# Reshaping a minibinder against Cas1

Cas1 is a CRISPR-associated endonuclease that helps bacteria store fragments of invading DNA. The target here comes from Streptococcus mutans and may represent only part of the protein. Its binding site spans a helix, neighbouring strands and several loops.

Target: MKKLLNTLYLTQDNFYLTRERDNIVIKQEGAVVHRFPYRIIYGIVCFSYLGASPSLIELCAKNQINLSFHTPQGRFCGRFVGPANGNPFTTSAV

Starting binder, 66 residues: PNRYYLYFEQQGKGDYVLIDLTEAFKKKSEEQLDKIFKKVVRILMEAAKGKALEETESEILKVLNQ

This is the structural model for those sequences.
Amino acid sequence: MKKLLNTLYLTQDNFYLTRERDNIVIKQEGAVVHRFPYRIIYGIVCFSYLGASPSLIELCAKNQINLSFHTPQGRFCGRFVGPANGNPFTTSAV
Amino acid sequence: PNRYYLYFEQQGKGDYVLIDLTEAFKKKSEEQLDKIFKKVVRILMEAAKGKALEETESEILKVLNQ
Repeated sequence: MKKLLNTLYLTQDNFYLTRERDNIVIKQEGAVVHRFPYRIIYGIVCFSYLGASPSLIELCAKNQINLSFHTPQGRFCGRFVGPANGNPFTTSAV
Repeated sequence: PNRYYLYFEQQGKGDYVLIDLTEAFKKKSEEQLDKIFKKVVRILMEAAKGKALEETESEILKVLNQ
């Protein structure tokens, strides 16, 4: 797993994203394999069709953590977004 | 106020859809939402193969209203 500018790239298709308190928790086959405090993470790029728990999606949206889903080939599928707190990241243009 | 959205787009065309998820988060249980969001991710992954935006939006809205 590679971290670039505090972005998590979840490259395995059987990762499931969940939340435990203030931690982003990654599960694989029912076991916790990674744990990160949400405060150090600014984005999550997920290549898993298992998705994310509702509490994790809510945490990301509330804290302006970009949570996006992609096919294994890297094609963008969609993302969950929260309030733009004065910073419109929904477009790449300023 | 905390609002939640799902964003997706038509690849290569610049068109996009933004679906408001706020009422679903307010009205549905965690178990209901987990089932819904798993279906939504699968719908989005199938749509990335070339499905039209309006068809994808319609499928997602049906799931959100169940």

Every structure and outcome below is computed, and nothing has been measured.

The binder's first strand pairs with the target's backbone at Arg79 and Val81, while its second helix runs from target Pro54 to Arg75. Each variant is built on and compared with the current lead, initially the starting binder, and only improvements carry forward. Substituted residues belong to the binder, and the residues they contact belong to the target.

## p.Phe8Trp, p.Leu21Phe and p.Val41Leu

Problem: Phe8 grazes Phe76, Leu21 rests on Phe80, and Val41 meets Tyr49 and Phe69. Does enlarging all three make the binder stick better?

Solution: No, predicted binding is worse. The larger side chains keep the same partners, so they may add bulk without improving fit.

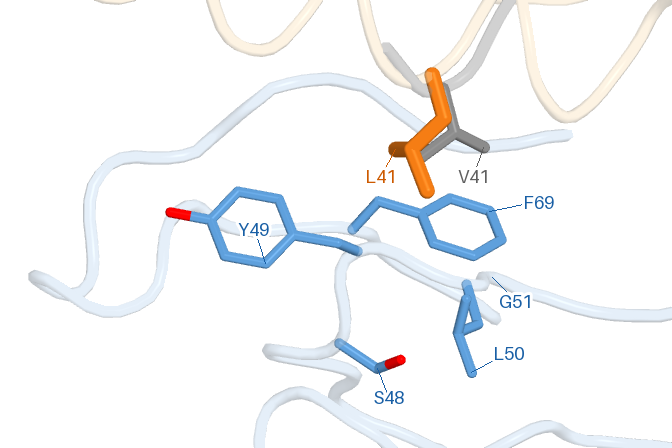
p.Val41Leu near target Tyr49 and Phe69, with the old side chain gray, the new one orange and target residues blue. These views use one predicted model apiece and draw its polar contacts as dashes; a bond that most other predictions lack is treated as absent in the text.

## p.Tyr5Phe, p.Phe37Tyr and p.Arg42Leu

Problem: Tyr5 pairs with Val81, Phe37 contacts Pro54, Ile57 and Phe80, and Arg42 skims Tyr49. Is this a gain-of-binding variant?

Solution: No, it shows a large predicted loss, with no reliable docking. A hydroxyl at 37 might sit poorly among nonpolar partners, though any of the substitutions could be responsible.

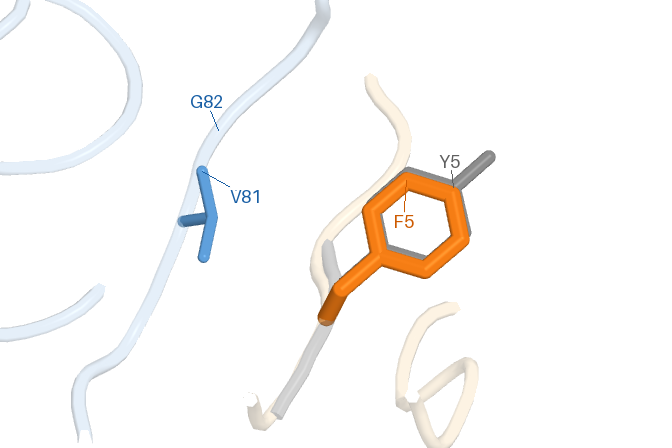
p.Tyr5Phe beside target Val81 and Gly82.

## p.Phe8Tyr, p.Asp34Lys and p.Leu44Phe

Problem: Phe8 lies at the edge of contact, Asp34 hydrogen-bonds to target Tyr16, and Leu44 touches Cys77. What is the impact on binding?

Solution: Strongly negative, the prediction suggests. The complex becomes uncertain, perhaps through charge reversal at 34 or crowding near Cys77.

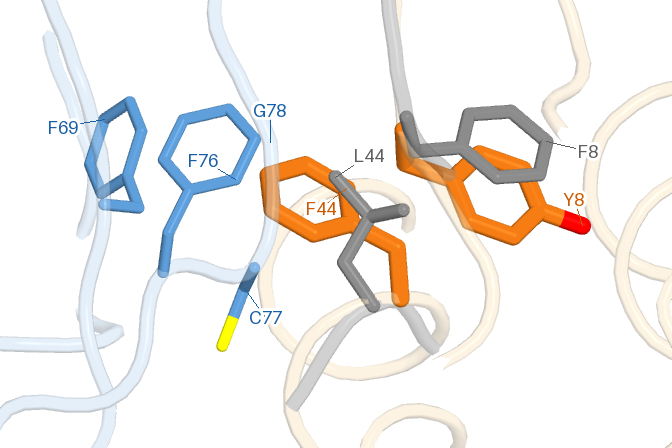
p.Leu44Phe and p.Phe8Tyr near target Phe69, Phe76 and Cys77.

## p.Tyr5Lys, p.Gln11Asp and p.Met45Phe

Problem: Tyr5 lies against Val81, Gln11 hydrogen-bonds to Arg75 and the Phe76 backbone, and Met45 covers Tyr49 and Cys77. Would binding suffer?

Solution: Yes, modelled binding suffers badly. Lys5 keeps its backbone bond but loses its packing, and Phe45 trades Cys77 for Thr71 and Pro72. The shorter Asp11 hardly reaches Arg75, despite their opposite charges. These losses probably add up.

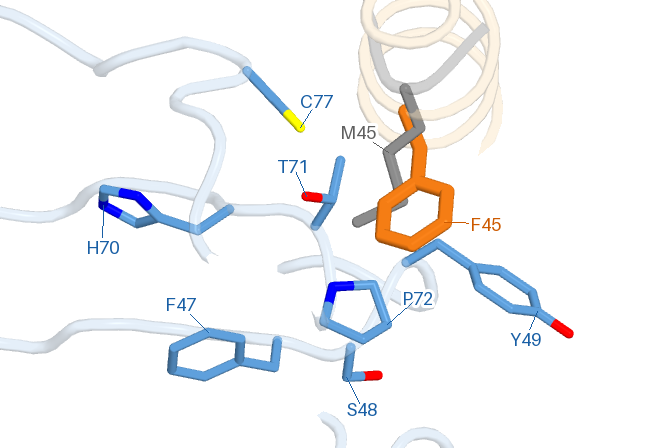
p.Met45Phe among target Tyr49, Thr71, Pro72 and Cys77.

## p.Pro1Ser, p.Asp34Glu and p.Val41Phe

Problem: Pro1 brushes Pro83, Asp34 contacts target Tyr16 and Pro54, and Val41 sits on Tyr49 and Phe69. Is this variant a stronger binder?

Solution: Yes, it is predicted to be stronger and becomes the current lead. Phe41 leaves Tyr49 and spans Gly51, Ala52, Ile57, Phe69 and Phe80, while Glu34 loses the Tyr16 bond. Filling that hydrophobic pocket is a plausible explanation, although the ring is not tested alone.

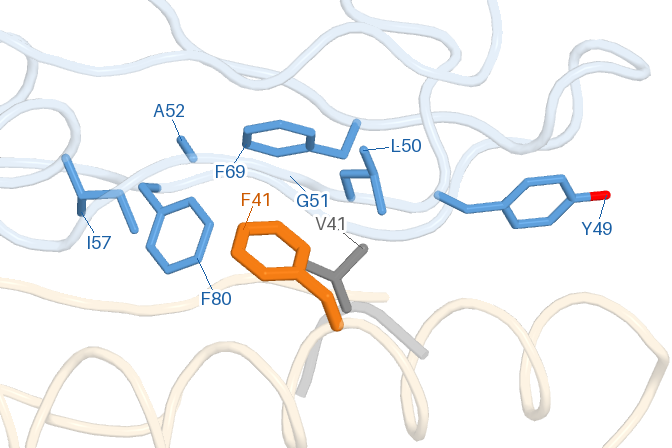
p.Val41Phe among target Gly51, Ala52, Ile57, Phe69 and Phe80.

## p.Phe37Val

Problem: Phe37 bridges Pro54, Ile57 and Phe80. Does a smaller side chain gain or lose affinity?

Solution: Neither, as predicted affinity is about unchanged. Val37 gives up Phe80 but holds Pro54 and Ile57, suggesting that a modest hydrophobic group suffices.

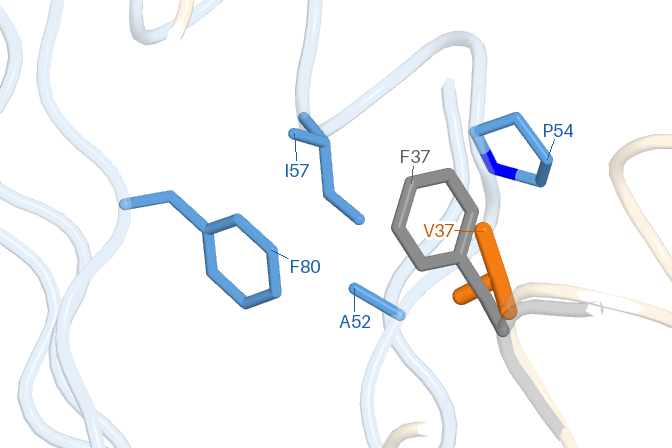
p.Phe37Val near target Pro54, Ile57 and Phe80.

## p.Phe8Trp, p.Glu34Phe and p.Leu44Val

Problem: Phe8 barely reaches the target, Glu34 leans on Pro54, and Leu44 meets Cys77. Do these substitutions tighten binding?

Solution: No, computed binding is far worse. Without a dependable arrangement of the two chains, contacts cannot explain why.

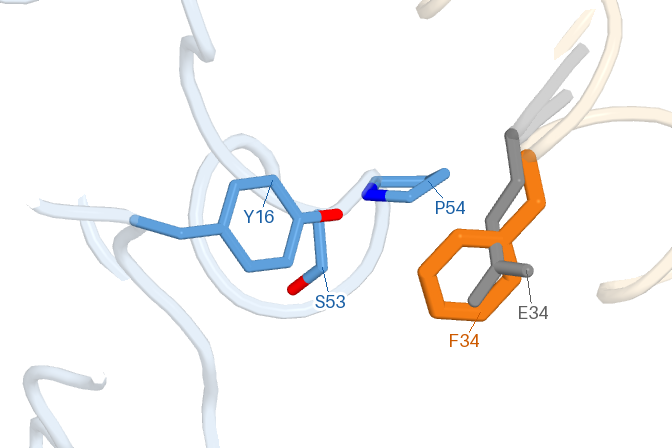
p.Glu34Phe near target Tyr16, Ser53 and Pro54.

## p.Arg3Phe

Problem: Arg3, in a loop, only skims Val81, Gly82 and Pro83. Does this variant gain binding?

Solution: No, it is expected to lose binding. Phe3 stays equally peripheral, so contacts offer no explanation, though an exposed position may suit a charged side chain better.

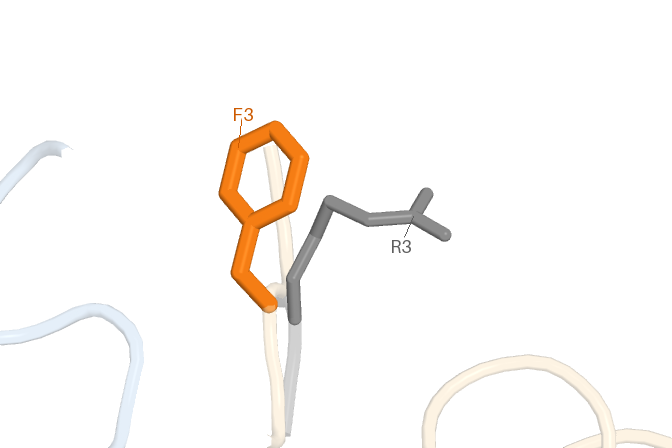
p.Arg3Phe, with no target residue close enough to draw.

## p.Tyr4Phe

Problem: Tyr4 lies along Glu58, Ala61 and Lys62 of the target helix. How does removing its hydroxyl affect binding?

Solution: Positively, according to the prediction, making this the current lead. Phe4 keeps steady contact only with Ala61, so extra packing does not explain the gain. The hydroxyl may have cost more to shield from water than it returned.

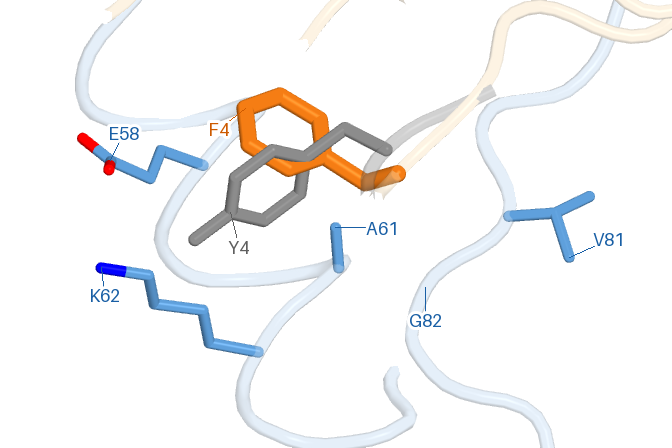
p.Tyr4Phe beside target Glu58, Ala61 and Lys62.

## p.Thr22Phe, p.Lys35Glu and p.Met45His

Problem: Thr22 and Lys35 make no lasting target contact, while Met45 touches Tyr49, His70, Thr71 and Cys77. Would these substitutions hurt binding?

Solution: No, predicted binding improves, and all three enter the current lead. His45 releases His70 but hydrogen-bonds to the Ser48 backbone. A ring that both packs and bonds may suit this partly polar patch, though Phe22 and Glu35 could help indirectly from outside the interface.

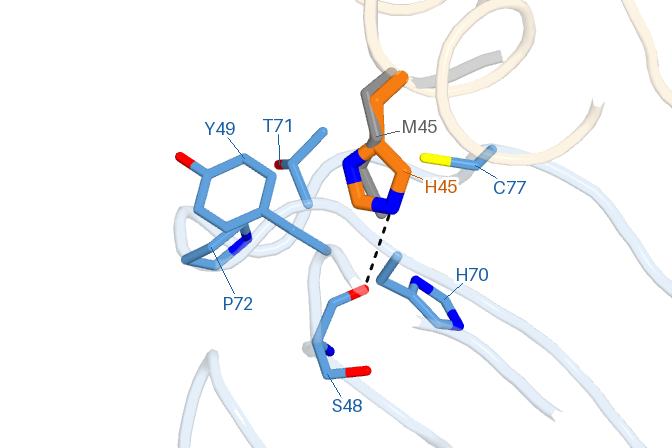
p.Met45His near target Ser48, Tyr49, Thr71 and Cys77.

## p.Tyr7Phe

Problem: Tyr7 pairs with the Arg79 backbone and also contacts Phe76, Pro88 and Phe89. Is this variant stronger?

Solution: No, it is modelled to bind about as well. Phe7 loses only Phe89, so the hydroxyl seems dispensable.

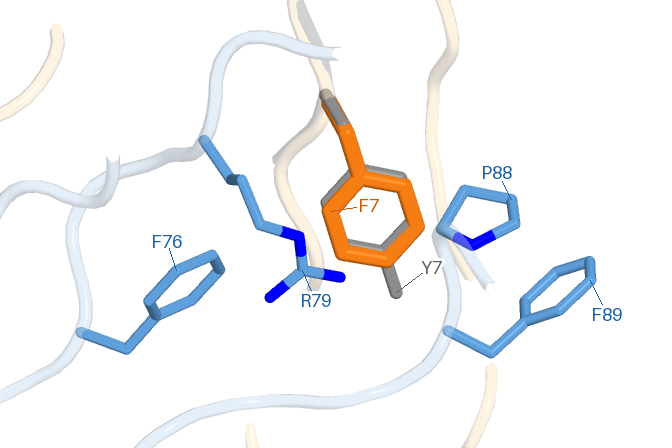
p.Tyr7Phe among target Phe76, Arg79, Pro88 and Phe89.

## p.Glu34Phe

Problem: Glu34 rests on Pro54. Does this substitution alone raise or lower affinity?

Solution: Neither, with computed affinity staying level although Phe34 also reaches Ser53. The earlier loss therefore probably involves p.Phe8Trp, p.Leu44Val or the combination.

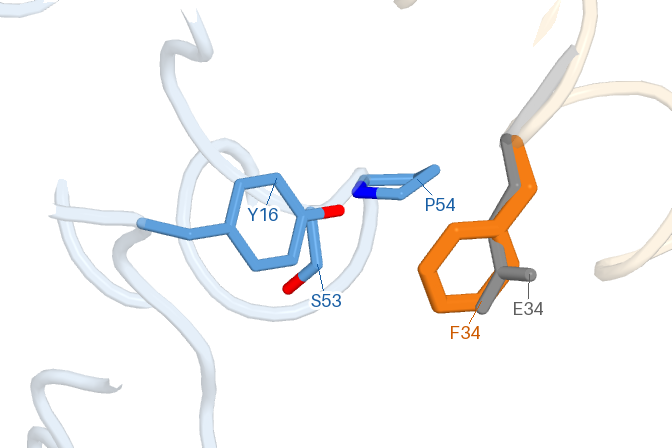
p.Glu34Phe alongside target Tyr16, Ser53 and Pro54.

## p.Glu30Asp

Problem: Glu30 lightly touches Pro54 and Ser55. Does shortening it help the binder stick?

Solution: No, predicted binding stays roughly where it was. Asp30 slips out of contact, which apparently costs little at this edge.

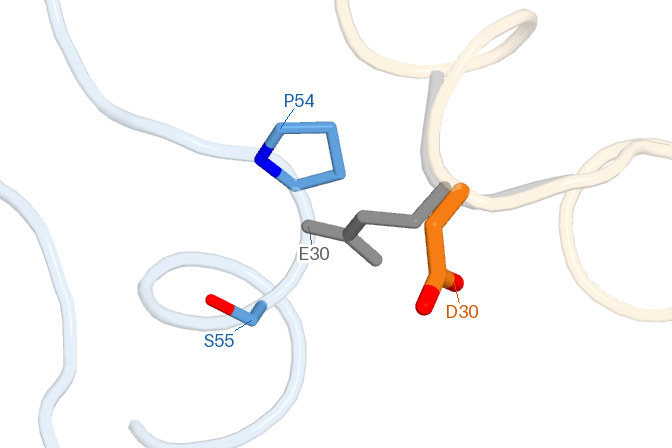
p.Glu30Asp near target Pro54 and Ser55.

## p.Gln11Asn, p.Leu33Phe and p.Phe41Leu

Problem: Gln11 hydrogen-bonds to Arg75, Leu33 touches Pro54, and Phe41 fills the pocket by Phe69. Is this a gain of binding?

Solution: No, the predicted loss is large, and the binder finds no convincing placement. Shorter side chains at 11 and 41 may weaken both anchors, and Phe33 could add crowding.

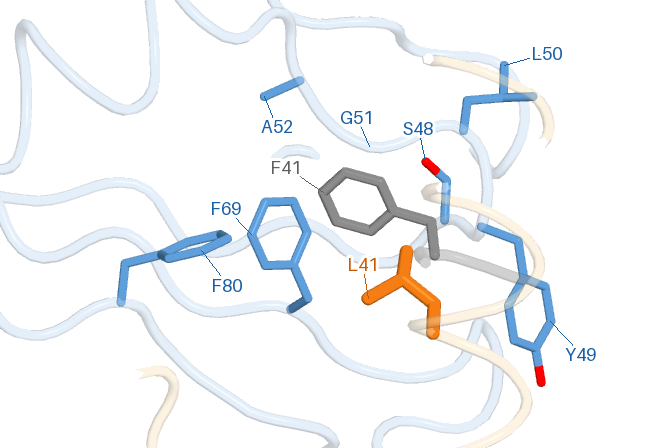
p.Phe41Leu near target Ala52, Phe69 and Phe80.

## p.Arg3Tyr, p.Tyr5Trp and p.Phe37Gln

Problem: Arg3 grazes Gly82 and Pro83, Tyr5 pairs with Val81, and Phe37 covers Pro54, Ile57 and Phe80. What is the effect on binding?

Solution: Sharply negative in the model, which yields no trustworthy complex. Polar Gln37 may mismatch its hydrophobic surroundings, but the other substitutions are suspects too.

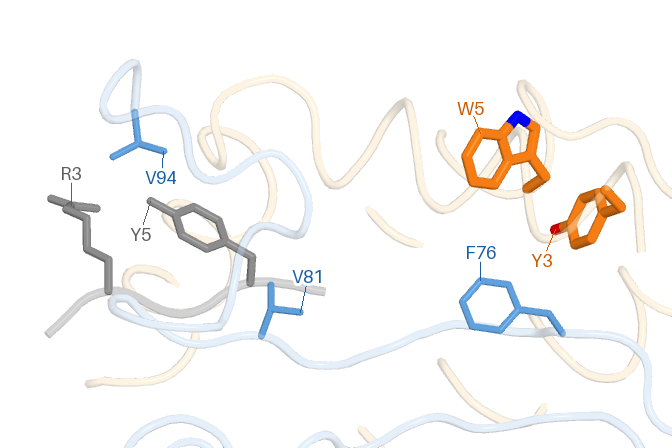
p.Tyr5Trp and p.Arg3Tyr, laid onto the earlier design's pose, with target Phe76, Val81 and Val94.

## p.Tyr7Leu, p.Phe41Trp and p.Leu44Val

Problem: Tyr7 reaches Pro88 and Phe89, Phe41 extends to Ile57, and Leu44 sits on Cys77. Would binding weaken?

Solution: Yes, it is predicted to weaken greatly. Leu7 trades Pro88 and Phe89 for Val81, while Val44 keeps Cys77. Trp41 bonds to the Ala52 backbone but loses Ile57, hinting at a poorer pocket fit.

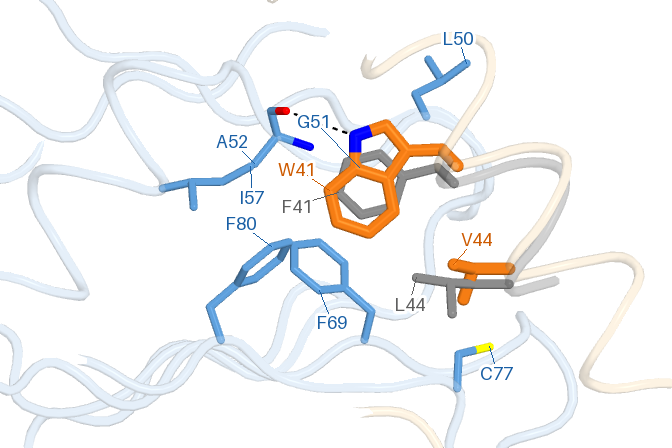
p.Phe41Trp and p.Leu44Val near target Ala52, Ile57, Phe69 and Cys77.

## p.Leu6Phe, p.Glu30Tyr and p.Phe41Tyr

Problem: Leu6 and Phe41 both contact Phe80, and Glu30 skims Pro54 and Ser55. Is this variant a tighter binder?

Solution: No, it is expected to be much weaker. Phe6 adds Gly78 and Arg79, and Tyr30 bonds to Glu58. Tyr41 bonds to the Ala52 backbone but leaves Ile57 and Phe80, possibly sacrificing more than the new contacts repay.

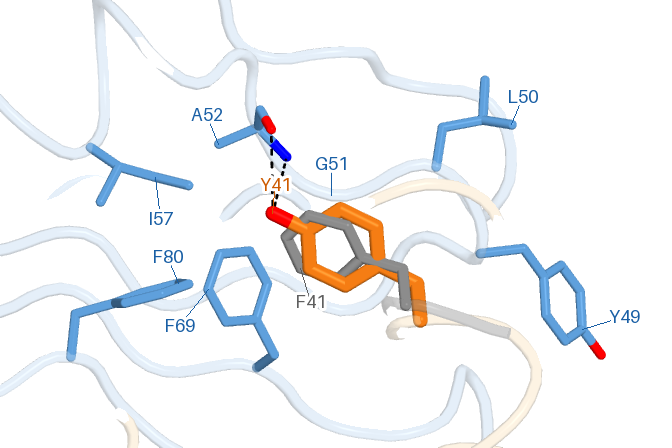
p.Phe41Tyr among target Ala52, Ile57, Phe69 and Phe80.

## What Cas1 wants from a binder

The best design carries p.Pro1Ser, p.Tyr4Phe, p.Thr22Phe, p.Asp34Glu, p.Lys35Glu, p.Val41Phe and p.Met45His. Its interface is confidently modelled, and its predicted binding is far better than at the start.

Final binder: SNRFYLYFEQQGKGDYVLIDLFEAFKKKSEEQLEEIFKKVFRILHEAAKGKALEETESEILKVLNQ

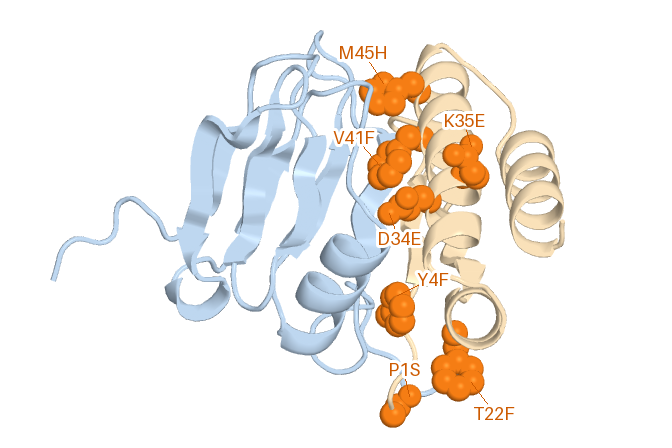
The final complex, with the target pale blue, the binder pale orange and side chains that differ from the start as orange spheres.

The predictions favor a binder strand that pairs with target Arg79 and Val81, with tyrosine at 5 and an aromatic ring at 7. Beside it, they favor phenylalanine at 4 against Ala61, the only gain traced to a single substitution.

On the binder's second helix, they favor a hydrophobic residue at 37, phenylalanine at 41 between target Ile57, Phe69 and Phe80, and histidine at 45 beside Ser48. Binder Gln11 and Leu44 look worth keeping, although that evidence, like the evidence for 5, 41 and 45, comes from combined substitutions. Positions 30 and 34 tolerate some change.

The predictions argue against phenylalanine at 3 and, more tentatively, against polar groups at 37 and leucine, tryptophan or tyrosine at 41. Above all, they discourage trading hydrophobic fit in that pocket for an extra hydrogen bond.